Editing a minibinder against a WYL domain protein

The target is a WYL domain-containing protein from Pseudobacteroides, possibly just one domain of it: MYNEDIKETLIKAISQRKPIKFRYNSPDDDVTGERIGYSHAMYINYYTGNILVDIYQTAGDSNEKKVIPEWRQFKLSCIDNIEILADKQFEVQKDYKPNSPKYKNCIAKI

The starting design is a 91-residue minibinder: MKVLGIYEDEANVIAVIEKDGKESVLIAEKDGDSKKLKKDLPKEFKKKLASPKESKKKMIEIQKDLKSGNLNVYKIFDNVDSFISYLKKNA

The site centers on a target loop carrying Y46, Y47 and T48, flanked by strand residues N45, N50 and L52. The binder also reaches the target's Q73 and K75 on a strand, and its D28, S100 and K102 in loops. All structures and outcomes here are computed predictions, not laboratory measurements. Each trial edits the current lead, initially the starting design, and is compared with it.

1. The edits are E29A, K30L, D33N and Q63W. Binder E29 hydrogen-bonds to target N45, T48 and N50, and the K30 backbone to target Q73. D33 has no steady contact, while Q63 rests against target Y46 and Y47. Is the prediction a gain, a loss or no change? Result: a large loss, with no reliable pose. Alanine cannot make E29's side-chain hydrogen bonds, a plausible cause, though the edits cannot be separated.

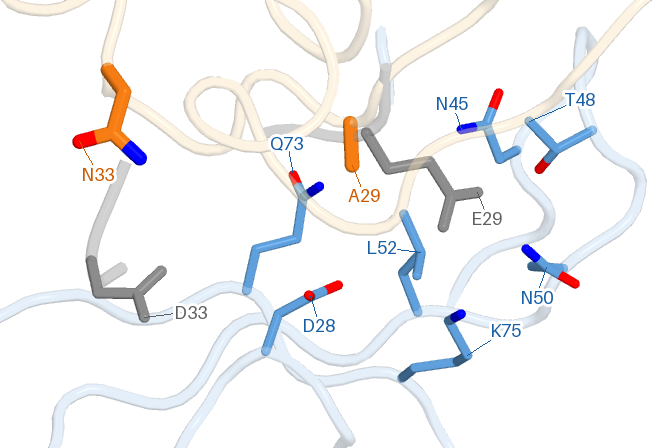
E29A and D33N laid onto the earlier pose near target N45, T48 and N50, with old side chains gray, new ones orange and target residues blue. Dashes in these pictures mark polar contacts in a single prediction; a bond that most other predictions lack is treated as absent in the text.

2. E10R changes a binder loop residue that hydrogen-bonds to target S100 and lies against K102. Is the binder predicted to become less sticky? Result: yes, less sticky, and its placement is uncertain. A positive charge beside the target's lysine may be unfavorable.

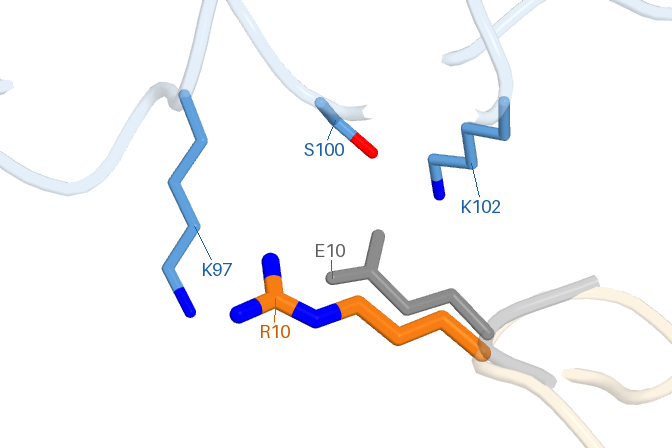
E10R laid onto the earlier pose near target K97, S100 and K102.

3. The edits are E10W, N12Y, K30S and Q63L. Binder E10 meets target S100 and K102, and N12 hydrogen-bonds to target N45 and touches Y47. The K30 backbone bonds to target Q73, and Q63 contacts target Y46 and Y47. Does the set cost any predicted binding? Result: yes, a great deal, and no dependable pose emerges. Bulky rings at 10 and 12 may disrupt polar contacts, but no edit is isolated.

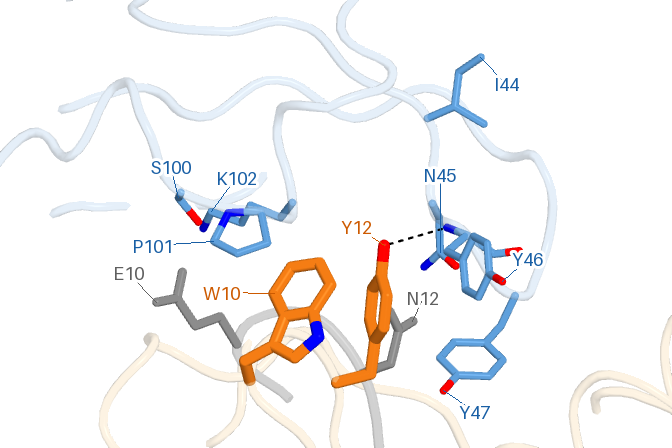
N12Y and E10W near target N45, Y47, S100 and K102.

4. The edits are E29L, D31E, D78A and N79Q. Binder E29 bonds to target N45, T48 and N50, and D31 grazes target R72 and Q73. D78 forms a salt bridge with target K75 but sits near the like-charged D28, which N79 brushes. Does the modelled interaction weaken? Result: yes, it weakens, leaving the pose unresolved. Lost polar contacts at 29 or 78 could contribute.

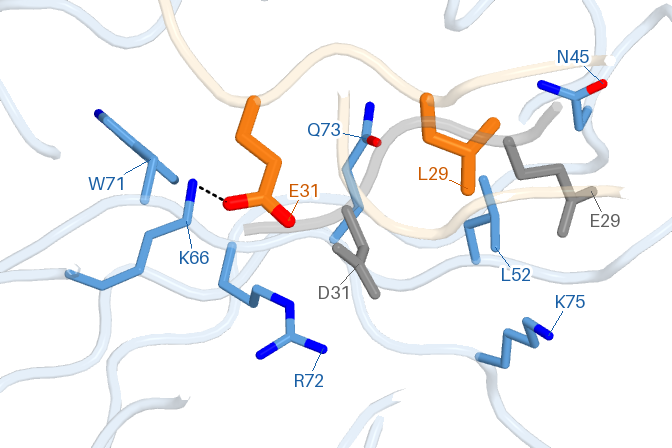
E29L and D31E near target N45, L52, R72 and Q73.

5. D78R reverses the charge of the binder loop residue beside target D28 and K75. Does this make a better or a worse predicted binder? Result: a better one, which becomes the current lead. The pose shifts, placing R78 against target Q73 and near R72. Binder D9 gains a hydrogen bond to target Y47, while binder E10 and E29 lose theirs to target S100 and T48. One like-charge neighbor replaces another, so the contacts do not clearly explain the gain.

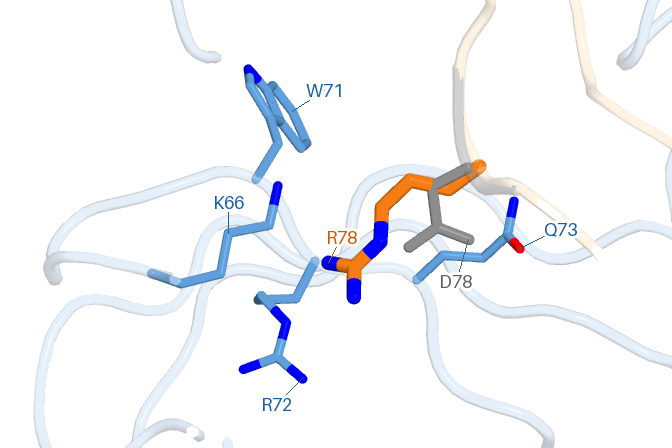
D78R near target W71, R72 and Q73, with the old binder laid onto the new pose.

6. Q63T alters a residue in the binder's third helix that leans on target Y46 and Y47. Should we expect a gain, a loss or no change? Result: a large predicted loss, without a trustworthy pose. Threonine is short and branches near the backbone, so it may both suit the helix poorly and fall short of the rings.

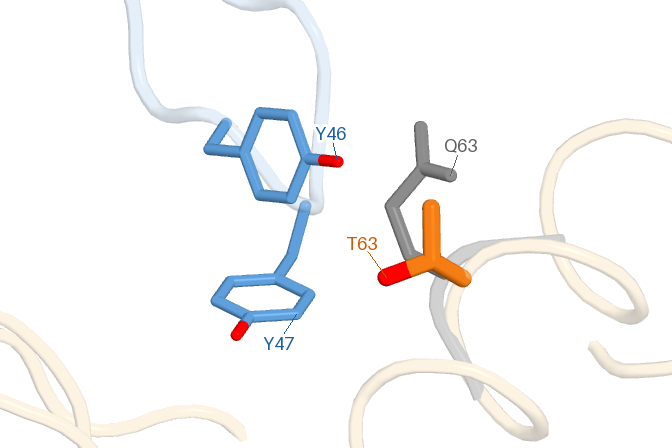
Q63T laid onto the earlier pose beside target Y46 and Y47.

7. L66N replaces a leucine in the same helix that touches target Y47. Does the binder become less sticky in the prediction? Result: yes, much less. N66 contacts target Y46 and Y47, but the pose shifts and binder D9 loses its bond to Y47. A polar amide probably substitutes poorly for leucine's nonpolar shape.

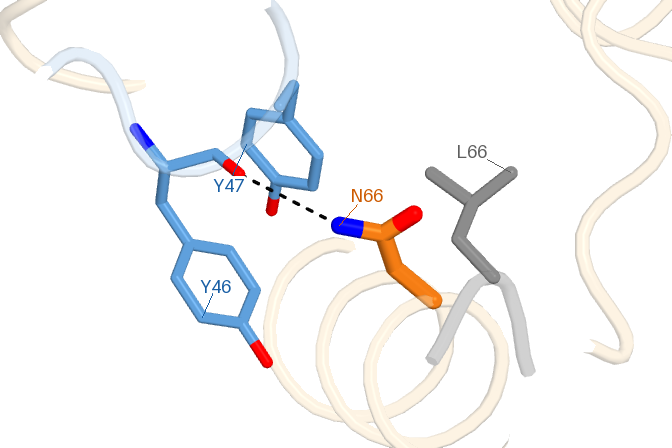
L66N beside target Y46 and Y47, with the old binder laid onto the new pose.

8. The edits are E10D, Q63E, I76H and R78S. In the current lead, E10 touches target P101, Q63 target Y46 and Y47, I76 target T48, and R78 target Q73. Is there a cost in predicted binding? Result: yes, a heavy one, and the binder has no well-defined placement. Added charge or polarity at 63 and 76 may matter, though the blame cannot be assigned.

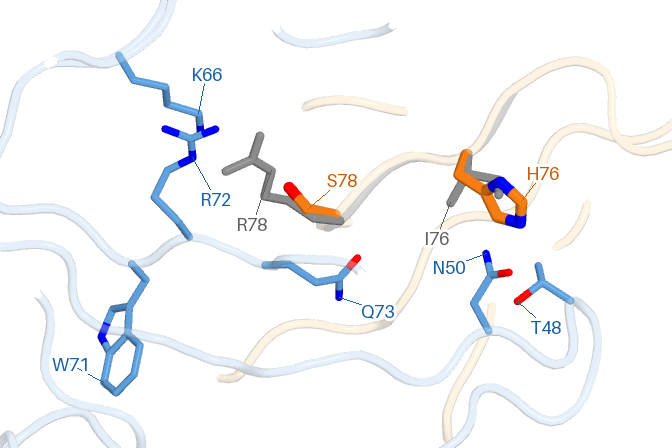
R78S and I76H laid onto the earlier pose near target T48, N50, R72 and Q73.

9. N12V changes a residue on the binder's second strand that hydrogen-bonds to target N45 and touches Y47. Does it weaken the computed interaction? Result: yes, greatly, and no reliable pose remains. Valine suits strands, but its side chain cannot hydrogen-bond, which likely matters beside target N45.

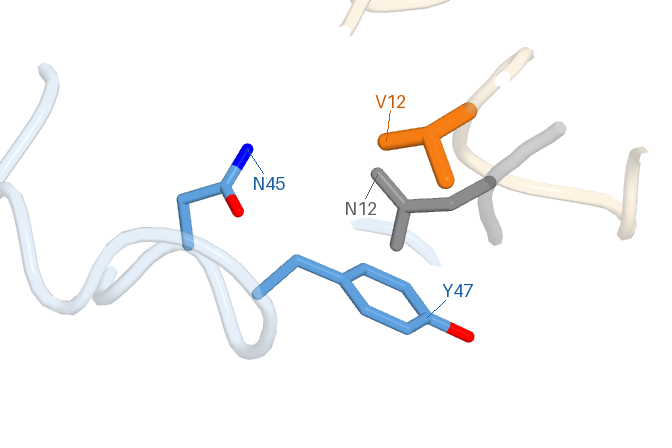
N12V beside target N45 and Y47.

10. L66F puts an aromatic ring where the binder's leucine meets target Y47. Is the predicted binder better or worse? Result: worse. F66 reaches target Y46 and Y47, but in a different pose. Together with L66N, this suggests that leucine's size and shape matter as well as its nonpolar character.

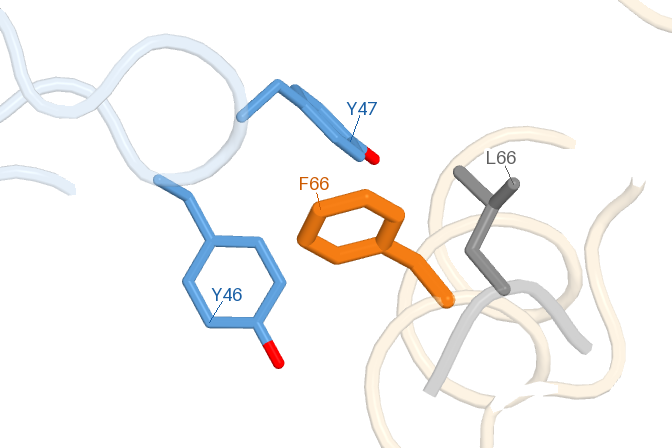
L66F beside target Y46 and Y47, with the old binder laid onto the new pose.

11. N12Q lengthens by one carbon the binder side chain that bonds to target N45 and lies against Y47. Is a gain, a loss or no change predicted? Result: a large loss, with the pose left uncertain. The amide is retained, so its exact placement appears to matter too.

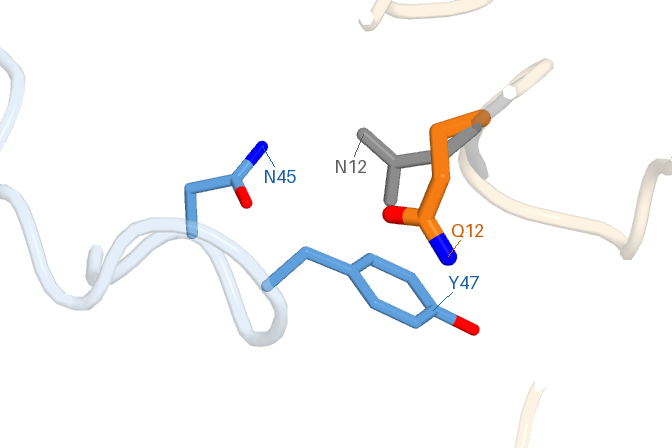
N12Q laid onto the earlier pose beside target N45 and Y47.

12. The edits are N12S, I27Q, K30R and M59S. Binder N12 bonds to target N45, I27 rests on target T48, K30 skims target K102, and M59 lies against target Y47. Is the variant expected to be less sticky? Result: yes, far less, with no settled pose. Changing N12 was costly by itself in earlier trials, and reduced nonpolar cover at 27 and 59 may add to the damage.

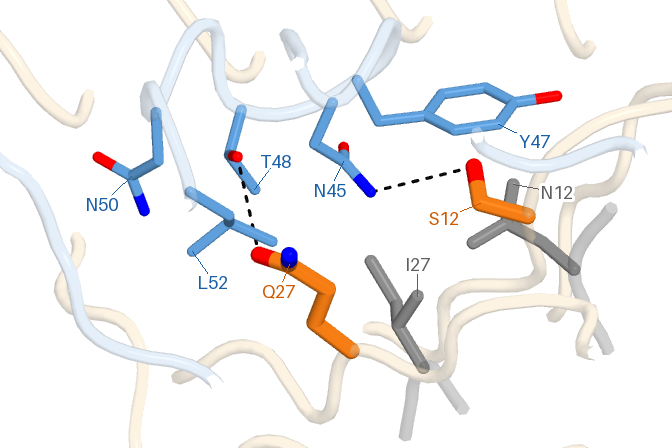
I27Q and N12S near target N45, Y47, T48 and N50.

13. G32F adds a ring at a binder loop position with no steady target contact. Does it cost any predicted binding? Result: no, it gains binding and becomes the current lead. F32 settles against target D54, W71 and R72. As the pose shifts, binder E29 regains its bond to target T48 and binder I27 returns to target Y47, while binder D9 leaves it. The ring probably helps by covering tryptophan and arginine surfaces, both good partners for an aromatic.

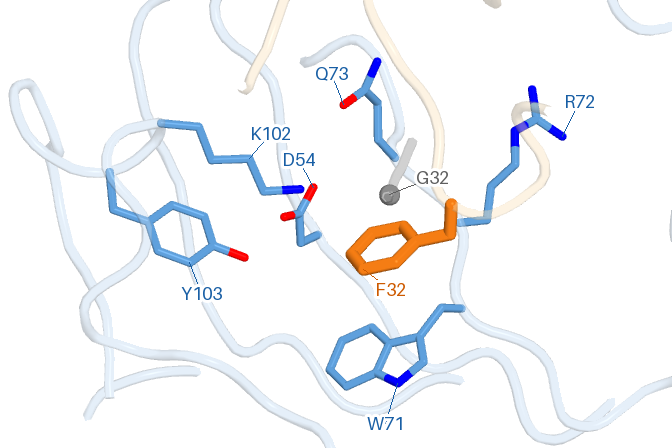
G32F near target D54, W71, R72 and Q73, with the old binder laid onto the new pose.

14. E29Y replaces the glutamate on the binder's third strand that hydrogen-bonds to target T48 and N50 and touches L52. Does the predicted interaction weaken? Result: no, it is essentially unaffected, and the current lead stays. Y29 keeps those contacts and also touches target N45 and Q73, though binder D31 loses a salt bridge to target R72. Reach and hydrogen bonding seem more important at 29 than charge.

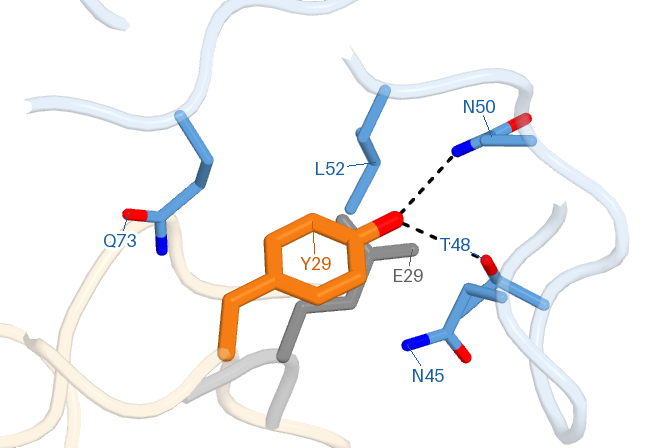
E29Y among target N45, T48, N50, L52 and Q73.

15. E29D keeps the charge but shortens the binder side chain that bonds to target T48 and N50. Does the prediction show a better or a worse binder? Result: a far worse one. D29 bonds to target N45 and touches Q73, but misses T48, N50 and L52. Binder K30 and D31 also lose their links to target Q73 and R72, respectively. Aspartate is probably too short.

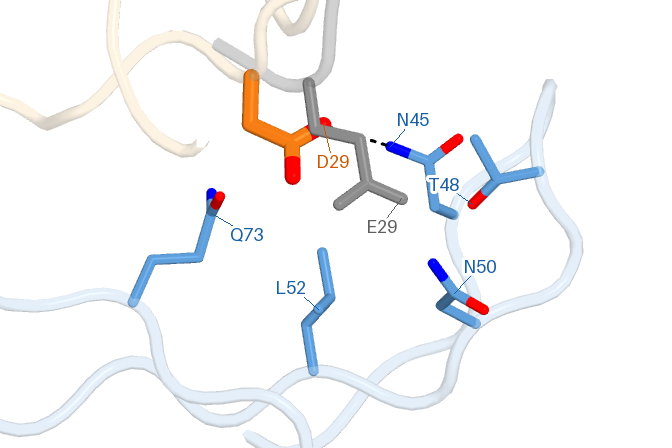
E29D among target N45, T48, N50, L52 and Q73.

16. The edits are D40E, I60K, Q63L and Y86F. Binder Q63 contacts target Y46 and Y47, while the other three, also in helices, have no steady target contact. Is the computed outcome a gain, a loss or no change? Result: a gain, and the current lead takes all four edits. L63 lies against both tyrosines, K60 grazes target Y47, and E40 and F86 make no steady contact. Binder I62 now meets target Y47, and binder E29 bonds to target N45. Leucine plausibly suits the rings, but it also appears in trial 3's loss and is never tested alone.

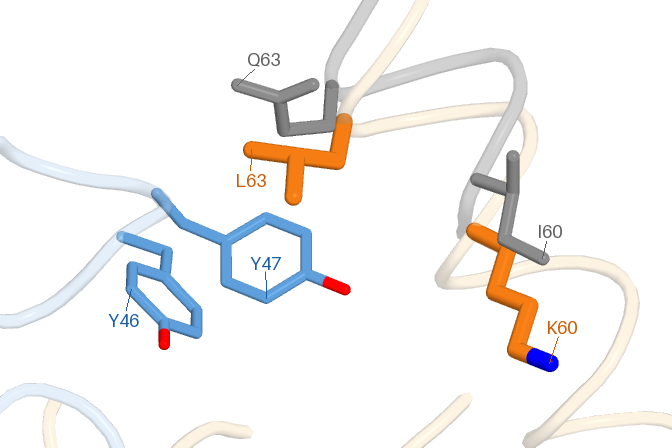
Q63L and I60K beside target Y46 and Y47.

17. R78D restores the binder's original aspartate. In the current lead, R78 hydrogen-bonds to the backbone of target D28 and forms a salt bridge with target E64. Is the binder modelled as less sticky? Result: no, about equally sticky, so R78 stays. D78 bonds to target S26 and pairs with K75, despite sitting near D28. Either charge finds a partner here, suggesting that arginine's earlier advantage depends on the pose and the surrounding residues.

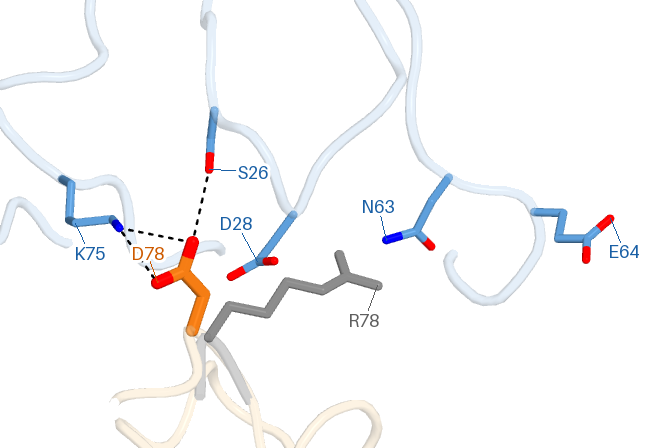
R78D near target S26, D28, E64 and K75.

18. The edits are K30N, K60E, I62M and L63E. The binder's K30 backbone bonds to target Q73, K60 brushes target Y47, I62 rests on it, and L63 covers both target tyrosines. Does predicted binding suffer? Result: yes, severely. E63 still meets target Y46 and Y47 and gains a salt bridge to K104. However, N30 only skims target Q73, M62 only skims target Y47, and E60 has no steady contact. Poorer nonpolar cover of Y47 may outweigh the new charge pair, though no edit is isolated.

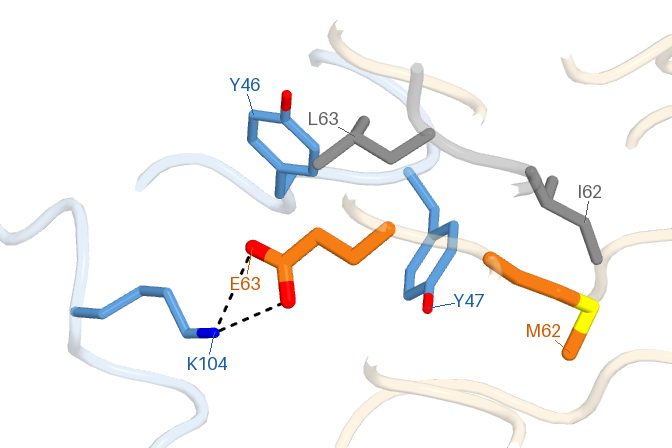
L63E and I62M near target Y46, Y47 and K104.

The best design comes from trial 16 and carries G32F, D40E, I60K, Q63L, D78R and Y86F. It is predicted to bind far better than the start, with a confidently modelled interface: MKVLGIYEDEANVIAVIEKDGKESVLIAEKDFDSKKLKKELPKEFKKKLASPKESKKKMKEILKDLKSGNLNVYKIFRNVDSFISFLKKNA

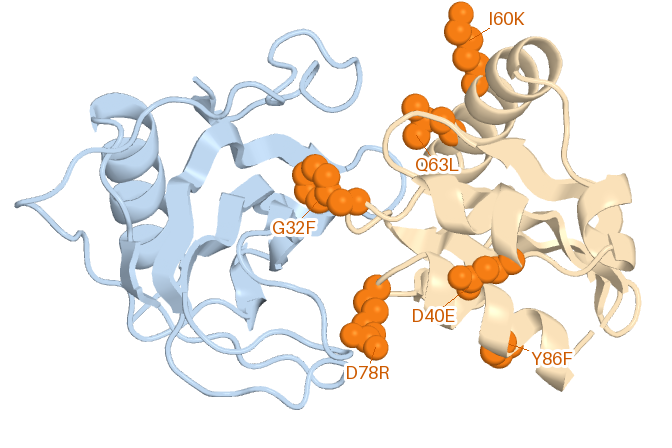
The final complex, with the target pale blue, the binder pale orange and side chains that differ from the start as orange spheres.

The predictions favor a binder that surrounds target Y47 and its neighbors Y46 and T48 with nonpolar side chains, here I14, I27, M59, I62, L63 and I76. They also favor asparagine at binder position 12 to bond with target N45, and a long hydrogen-bonding residue at 29, glutamate or tyrosine, to reach target T48 and N50. An aromatic ring at 32 covers target W71 and R72, alongside binder D31's salt bridge to R72 and the K30 backbone's bond to target Q73. Position 78 accepts arginine or aspartate in the final setting.

The predictions argue against replacing binder N12 or L66, shortening E29, and placing threonine at 63 or arginine at 10. Glutamate at 63 is also suspect, though it appears only alongside other edits.